# A minibinder on the strands of an SMP-30-like protein

The surface this binder covers is a patch of beta strands, where small, hydrophobic side chains lie beside an exposed aspartate and accessible backbone. It belongs to an SMP-30/Gluconolactonase/LRE-like region domain-containing protein from Mycolicibacterium iranicum.

Target sequence: MIVESPGAHFDAAAIYDGKLYANNQHDDNVSVFDLAAETELDPIVDDAFSFPHGVDVSPNGILAVTNYGTSTVVLRDLP

Starting minibinder, 86 residues: SEEFVERVAKALLDTVREDYPELPEEIVEEFERRAREIARNQLRVMRREGKPSESEDEVVARVTEGAGAVARILLRELGVEVPPPQ

Predicted complex (target, then binder):
């Protein structure tokens, strides 16, 4: 899998430390993919996810996900 | 509390002012409205939990740590072109 168009393609995804984090609006989770190993990892699950839409990662490894369902934000430390 | 909403909005607004000092004021005002909306809804959710996992202070600290990521999401929703994270 090649991930090269971060602007348009990644409005619902972000890359941090070799992993891709993508919102899964239907399942209310965040899909995680290891880019070097080319494998999918266990998703990030949080009871607060509700129709997630925006995703970004800060340089210090904080995943931010906004929820359209509740107009809230979920923040998670990434490994 | 109303202090929580002000603290969350301030953390996000300060970040936008530092990182994007040349944004038009009308965009910053709309960003502030969206930031306050998120803060109010976050507080509402915390109150419904009955025994929230994080205090208001802990949430403010976490928002402050992730403010850059949150701010970029909100700016993109307003149609502002911002660089993706590395």
């Amino acid at each position: 899998m090649i991930v090269e168009s971060p602007g348009a393609h990644f409005d619902a995804a972000a890359i941090y430390d070799g992993k891709l984090y993508a919102n899964n609006q239907h399942d209310d989770n965040v899909s995680v993919f290891d880019l070097a190993a080319e494998t999918e990892l266990d998703p990030i699950v949080d009871d607060a996810f509700s129709f997630p839409h925006g995703v970004d990662v800060s340089p210090n490894g904080i995943l931010a996900v906004t929820n359209y369902g509740t107009s809230t934000v979920v923040l998670r430390d990434l490994p | 509390s109303e202090e929580f909403v002000e603290r969350v909005a301030k953390a996000l607004l300060d970040t936008v002012r530092e990182d994007y000092p040349e944004l038009p004021e009308e965009i910053v005002e709309e960003f502030e409205r969206r930031a306050r909306e998120i803060a109010r809804n976050q507080l509402r959710v915390m109150r419904r939990e009955g025994k929230p996992s994080e205090s208001e202070d802990e949430v403010v600290a976490r928002v402050t740590e992730g403010a850059g990521a949150v701010a970029r999401i909100l700016l993109r929703e307003l149609g502002v072109e911002v660089p993706p994270p590395q």

The binder's helix 2 runs along target S71 to V73, while helix 3 crosses target G54 to N60 and reaches target L75. A tail follows helix 3. Below, residues belong to the binder unless marked as the target's.

All structures and outcomes here are model predictions, and experiments might show something different. Each mutant is built on and compared with the current lead, the best design so far, which is initially the starting sequence.

## The two helices against the strands

The first mutant is A69T+R72S+I73T. A69 rests on target D56, V57 and S58, R72 forms a salt bridge with target D56, and I73 nestles among target G54, V55, D56, A64 and T66. The mutant ranks worse. Its pose shifts, and although T69 keeps its neighbours, S72 has no lasting contact and T73 retains only target A64. The shorter side chains at 72 and 73 probably cannot reach their former partners.

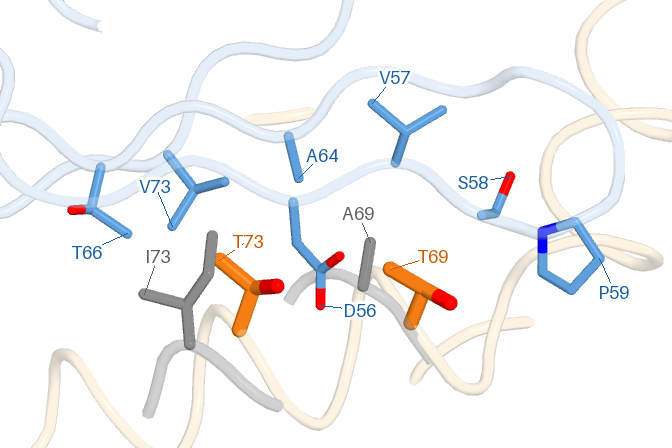
I73T and A69T near target D56, V57, S58 and A64, with old side chains gray, new ones orange and target residues blue. Each close-up shows one of several predicted models, with close polar atoms joined by dashes; the text follows the consensus of the predictions, so the two can differ.

I38E+E65M+R76E+E77R changes both helices. I38 lies against target T72 and V73, E65 makes a backbone hydrogen bond to target N60, R76 pairs with target D56, and E77 grazes target H53 and T66. Predicted affinity is far lower, and no reliable pose emerges. Plausibly, E38 brings charge into a hydrophobic contact while E76 repels the aspartate that arginine attracts.

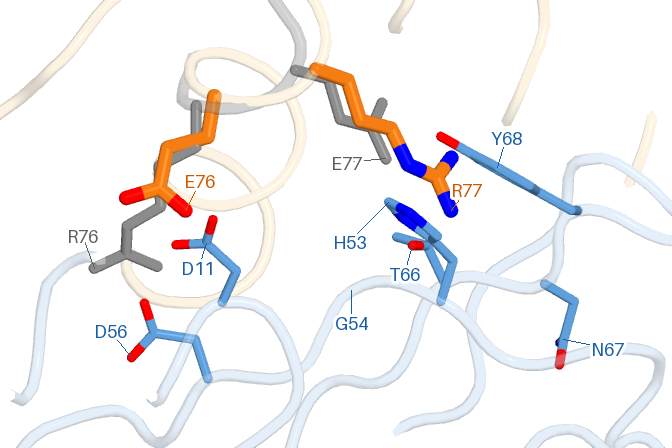
E77R and R76E, overlaid on the lead's pose, near target H53, D56 and T66.

In E37D+I38V+E65W, the mutations fall on E37, which brushes target S71, on I38 over target T72 and V73, and on E65 beside target N60 and D77. This mutant is predicted to bind far worse. It cannot be placed with confidence, so lost packing from the smaller valine and crowding by tryptophan are only guesses.

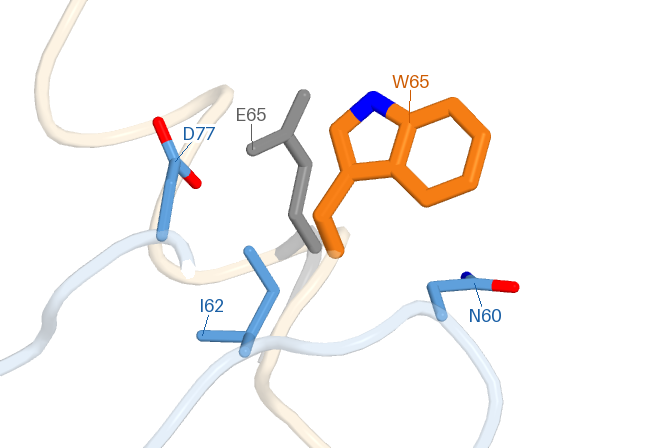
E65W beside target N60, I62 and D77.

R72S+E77L+P85K replaces two neighbours of target D56, the salt-bridging R72 and the tail's P85, along with E77 at the edge of target H53. It ranks far worse, with no dependable binding geometry. Serine cannot replace arginine's charge pairing, which may account for part of the loss.

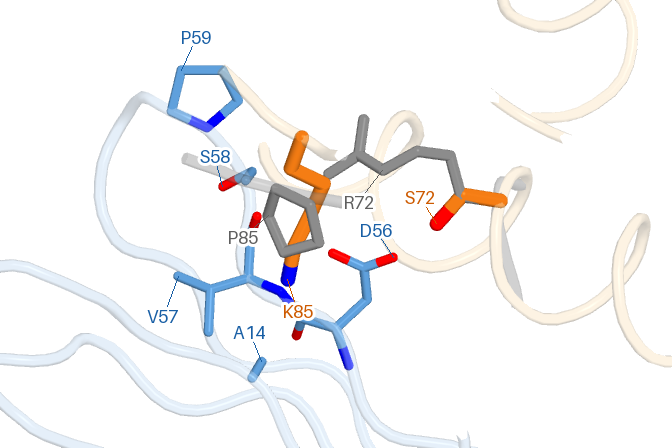
P85K and R72S, overlaid on the lead's pose, near target A14, D56 and V57.

Along helix 3, V63T+E65D+A69Q alters the residues that meet target L75, target N60 and target D56 to S58, respectively. Predicted affinity is much lower, and the binder's placement is uncertain. Glutamine may be too long for the space alanine occupies, while threonine puts a polar hydroxyl beside a leucine.

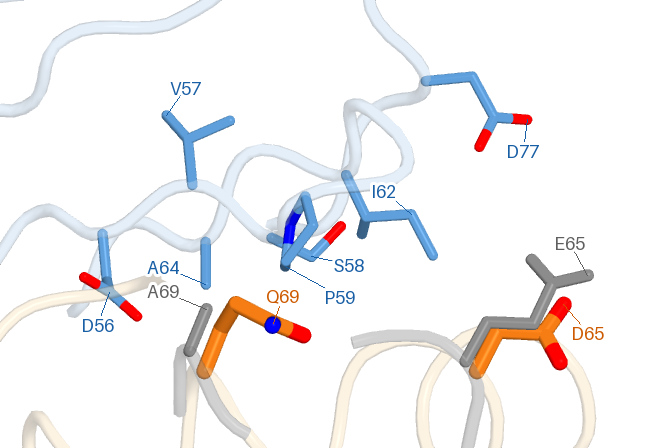
A69Q and E65D near target D56, S58, I62 and D77.

E37T+A69S+I73H+Q86V changes A69 and I73, which together cover target G54 to S58, plus E37 and Q86, which skim target S71 and I15, respectively. The mutant ranks far worse and finds no convincing pose. A polar histidine ring is probably a poor substitute for isoleucine's branched hydrocarbon, though the other mutations may contribute.

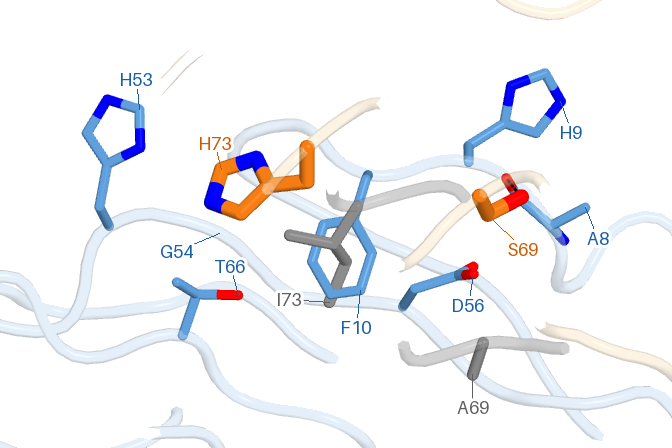
I73H and A69S near target H53, G54, D56 and T66.

A69R+P84F+Q86H combines a change over target D56 to S58 with two in the tail, where P84 has no stable partner and Q86 just reaches target I15. Binding is predicted to be far worse, leaving the pose unresolved. Arginine near an aspartate might seem attractive, but position 69 likely lacks room for it.

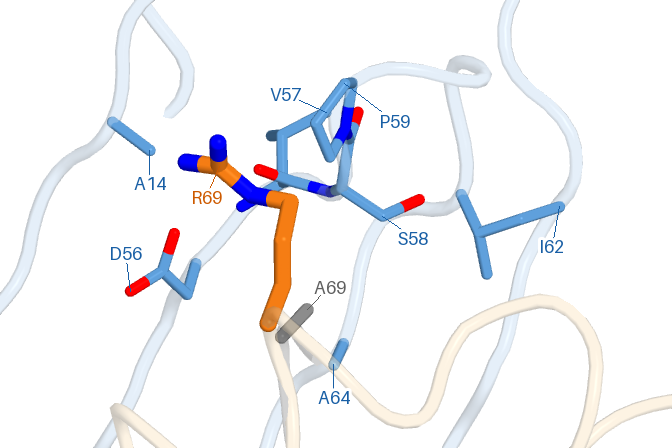
A69R, overlaid on the lead's pose, among target D56, V57, S58 and I62.

## The rim, from target P59 to V73

In V8F+E37D+G68Q, neither V8 in helix 1 nor G68 in helix 3 starts with a steady contact, and E37 only brushes target S71. The mutant ranks better and becomes the current lead, carrying all three mutations forward. Q68 now lies against target P59, F8 lightly touches target V73, and D37 still grazes target S71. The added packing at the rim may help, as may replacing a flexible glycine within a helix.

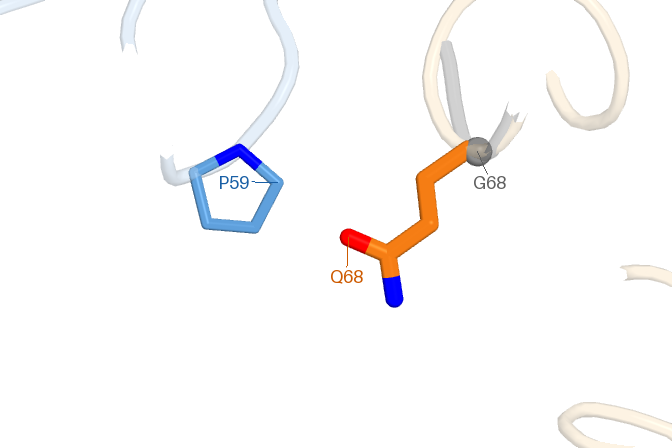
G68Q beside target P59.

F8L+I38L+Q42D+R72L comes next. F8 and I38 sit by target V73, Q42 touches target T72 and hydrogen-bonds to the backbone of target V73, and R72 pairs with target D56. Predicted affinity is far lower. L8 loses contact and L38 keeps only target V73, while D42 and L72 still pack but lose the hydrogen bond and salt bridge. Those polar interactions are likely part of the cost.

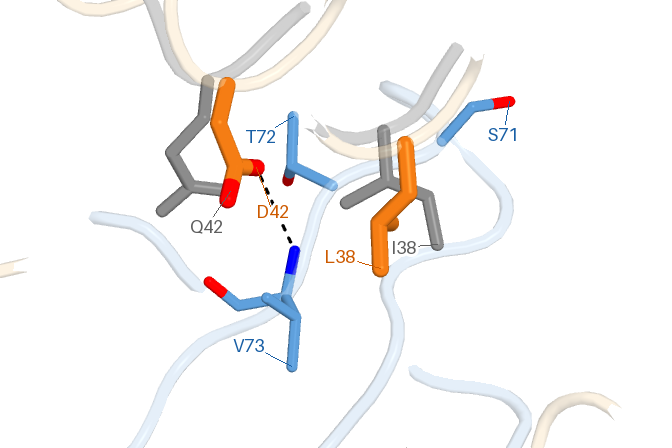
I38L and Q42D along target S71, T72 and V73.

D37E+I38L+P85A changes the light touch on target S71, the packing over target T72 and V73, and the proline against target D56. It ranks about the same, so the current lead stays. L38 keeps both partners, E37 has none, and A85 only skims the surface. Elsewhere, N41 hydrogen-bonds to the backbone of target S71 and V45 meets target T72, so small gains and losses may cancel.

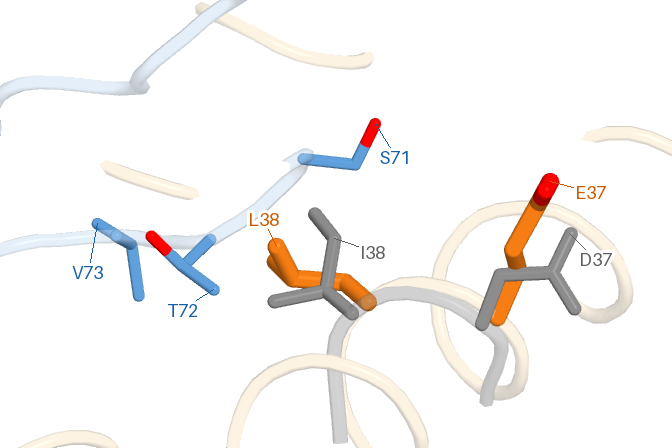
I38L and D37E along target S71, T72 and V73.

A69H+I73Y puts aromatic rings at the two positions covering target G54 to S58. This mutant is predicted to bind far worse, and no trustworthy pose results. Both original side chains lie close against the strands, so larger rings probably hold helix 3 away from them.

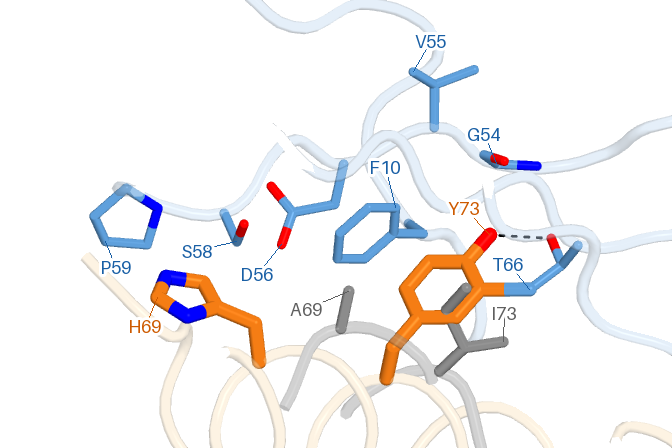
I73Y and A69H near target G54, V55, D56, S58 and T66.

In Q42I+E65Q+L74V, Q42 starts bonded to the backbone of target V73, E65 lies by target N60, I62 and the like-charged D77, and L74 has no regular target partner. Predicted affinity is lower. Q65 keeps its packing and backbone bond without the repulsion, and N41 gains its bond to target S71, but I42 touches only target T72. Losing glutamine's hydrogen bond may outweigh those gains.

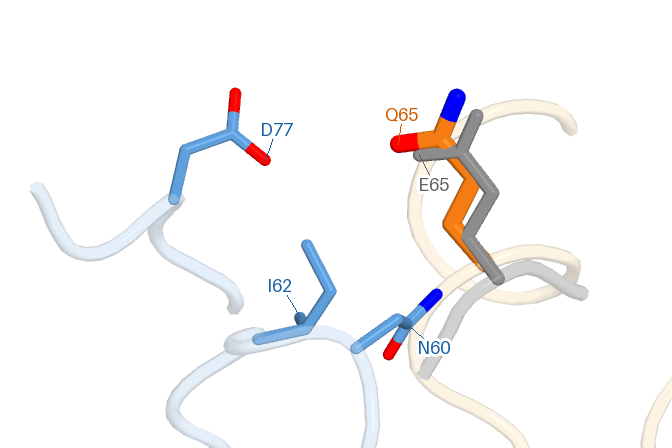
E65Q beside target N60, I62 and D77.

I38L+P85A revisits the contacts with target T72 and V73 and with target D56, this time keeping D37. Predicted affinity is essentially unchanged, and the current lead stands. L38 packs as isoleucine does, A85 makes only glancing contacts, and the N41 and V45 contacts reappear. Comparison with D37E+I38L+P85A suggests that either acidic residue serves at 37.

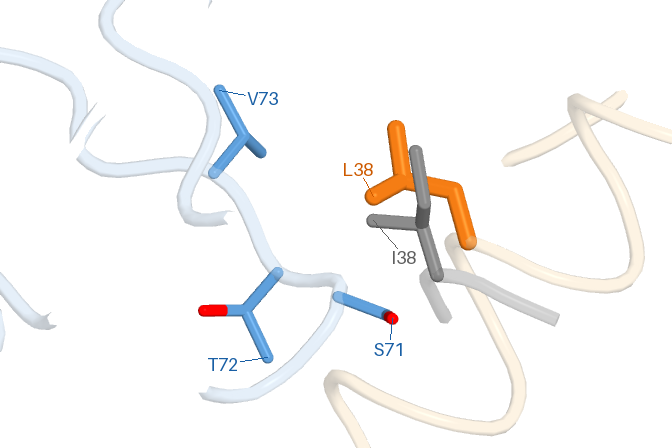
I38L against target S71, T72 and V73.

## The face of helix 3 and its surroundings

Q42I+G66A+I73V+P84E alters Q42 on target T72 and V73, G66 just touching target S58, I62 and L75, I73 in its patch around target V55, and the unengaged P84. It ranks far worse. A66 packs against target I62 and L75, and N41 and E77 gain hydrogen bonds. However, positions 42 and 65 lose theirs, V73 misses target A64, and Q68 leaves target P59. The extra methyl at 66 may unseat the helix, though its effect is not isolated.

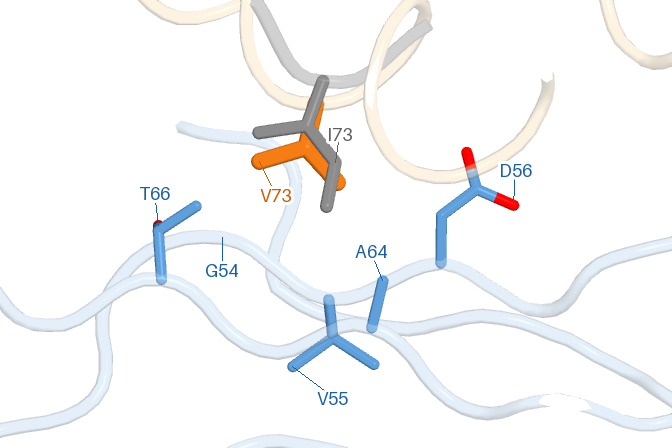
I73V among target G54, V55, D56, A64 and T66.

F8L+E65S+G66F changes F8 near target V73, E65 on target N60 and I62, and the glycine facing target S58, I62 and L75. Predicted affinity drops sharply, with no well-defined pose. As with alanine at 66, a reasonable inference is that the helix passes too close to the target to fit a side chain.

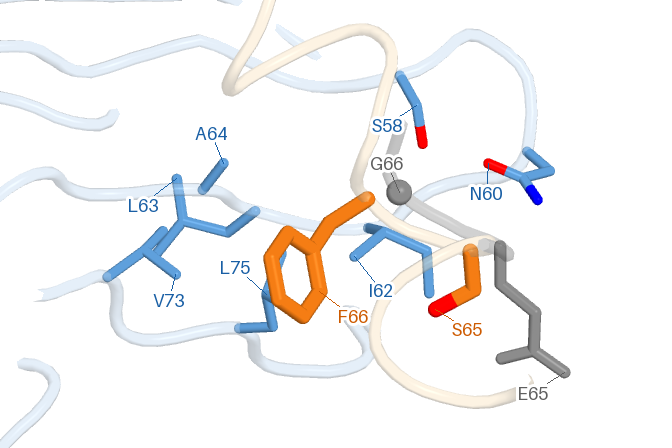
E65S and G66F, overlaid on the lead's pose, near target S58, N60, I62 and L75.

I38L+E56A+E81P+P85A again replaces I38 on target T72 and V73 and P85 on target D56, adding mutations at E56 in helix 3 and E81 in the tail, neither in steady contact. It is predicted to bind better, and all four mutations enter the current lead. L38 keeps its packing, the N41 and V45 contacts return, and A56, P81 and A85 have no stable partners. Since I38L+P85A alone is neutral, the gain appears to need E56A, E81P or both. Removing negative charge near an acidic target, or stiffening the binder, could explain it.

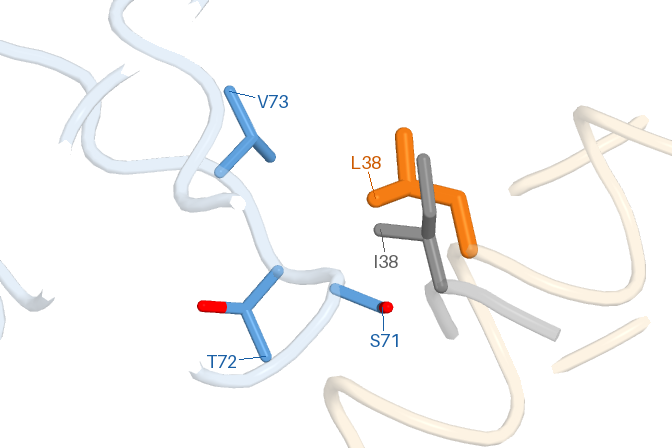
I38L beside target S71, T72 and V73.

V63I+A69E enlarges the residues resting on target L75 and on target D56 to S58. The mutant ranks far worse. E69 reaches target I62 and A64, but I63 makes only faint contact, N41 and E65 lose their hydrogen bonds, and Q68 leaves target P59. Glutamate's bulk, with its charge beside target D56, probably disturbs how the binder sits.

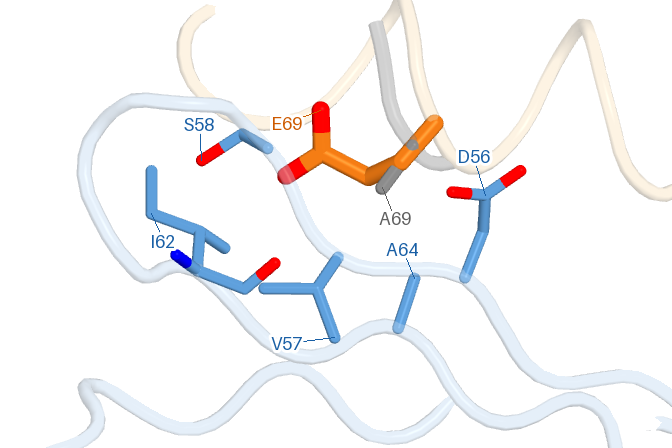
A69E among target D56, V57, S58, I62 and A64.

## Helix 2, the tail and the periphery

L38G+P84Y removes the side chain covering target T72 and V73 and replaces a tail proline with no steady partner. Predicted affinity is far lower. G38 merely grazes target S71, and Y84 skims target A12, A13, V55 and D56. Although R62 gains a salt bridge to target D77, glycine likely costs both packing and helix stability.

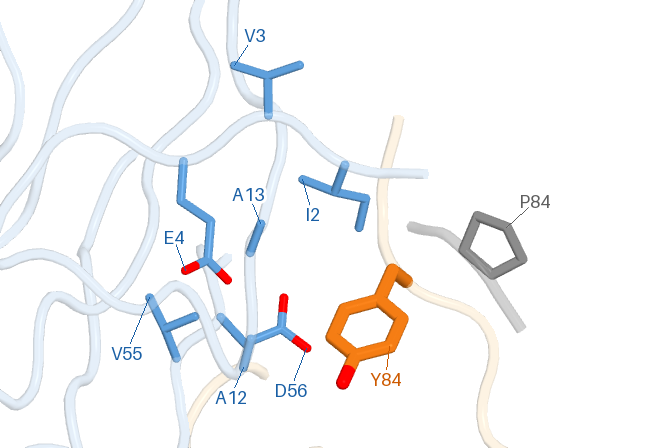
P84Y near target A12, A13, V55 and D56.

E18R+E30A replaces glutamates in helices 1 and 2, neither of which holds a contact with the target. It ranks better and becomes the current lead. The new residues also stay off the target, yet R76 gains a hydrogen bond to the backbone of target V55, and the backbone of A85 bonds to target I15 and D56. Direct contacts at the mutated sites cannot explain this, but a less negative binder may suit the acidic target.

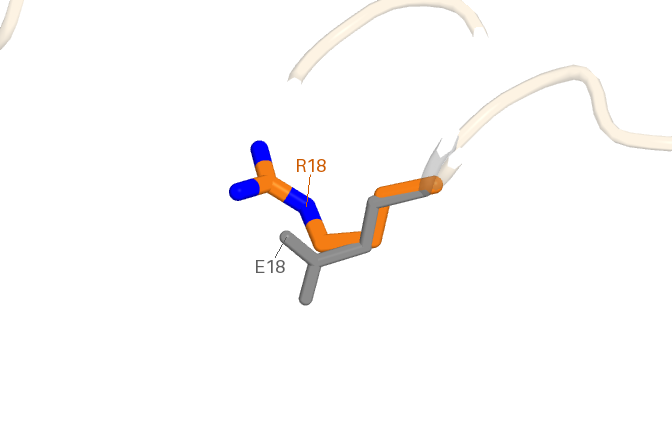
E18R, with no target residue close enough to be drawn.

## The whole interface

The best design carries V8F+E18R+E30A+E37D+I38L+E56A+G68Q+E81P+P85A. It ranks far better than the start, and its interface is predicted with confidence.

Final sequence: SEEFVERFAKALLDTVRRDYPELPEEIVEAFERRARDLARNQLRVMRREGKPSESADEVVARVTEGAQAVARILLRELGVPVPPAQ

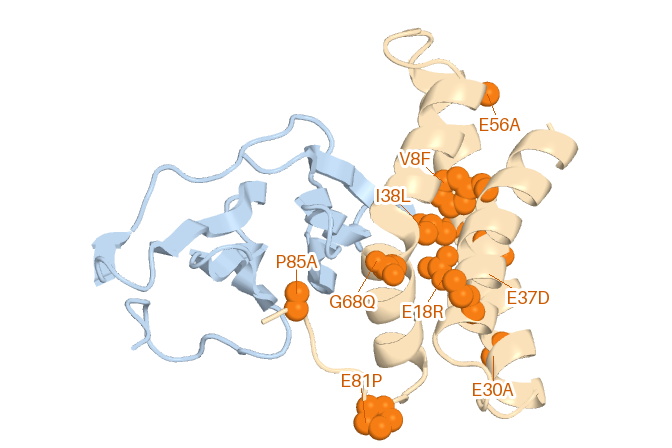
The whole final complex, with the target pale blue, the binder pale orange and side chains that differ from the start as orange spheres.

The predictions favor a helix 3 that lies close against the strands, with glycine at 66, alanine at 69, isoleucine at 73 over target G54 to D56, A64 and T66, and valine at 63 against target L75. They favor arginines at 72 and 76 to pair with target D56, and glutamine at 68 to reach target P59. On helix 2, they favor leucine or isoleucine at 38 over target T72 and V73, and glutamine at 42 to hydrogen-bond with that strand's backbone. In the tail, P84 rests on target A14 and A85 offers backbone hydrogen bonds.

Because mutations come in groups, these preferences are inferences. Taken together, the predictions favor fewer glutamates away from the interface. They argue against enlarging 66 or 69, putting smaller or aromatic residues at 73, shrinking or charging 38, and giving up the polar bonds at 42, 72 and 76.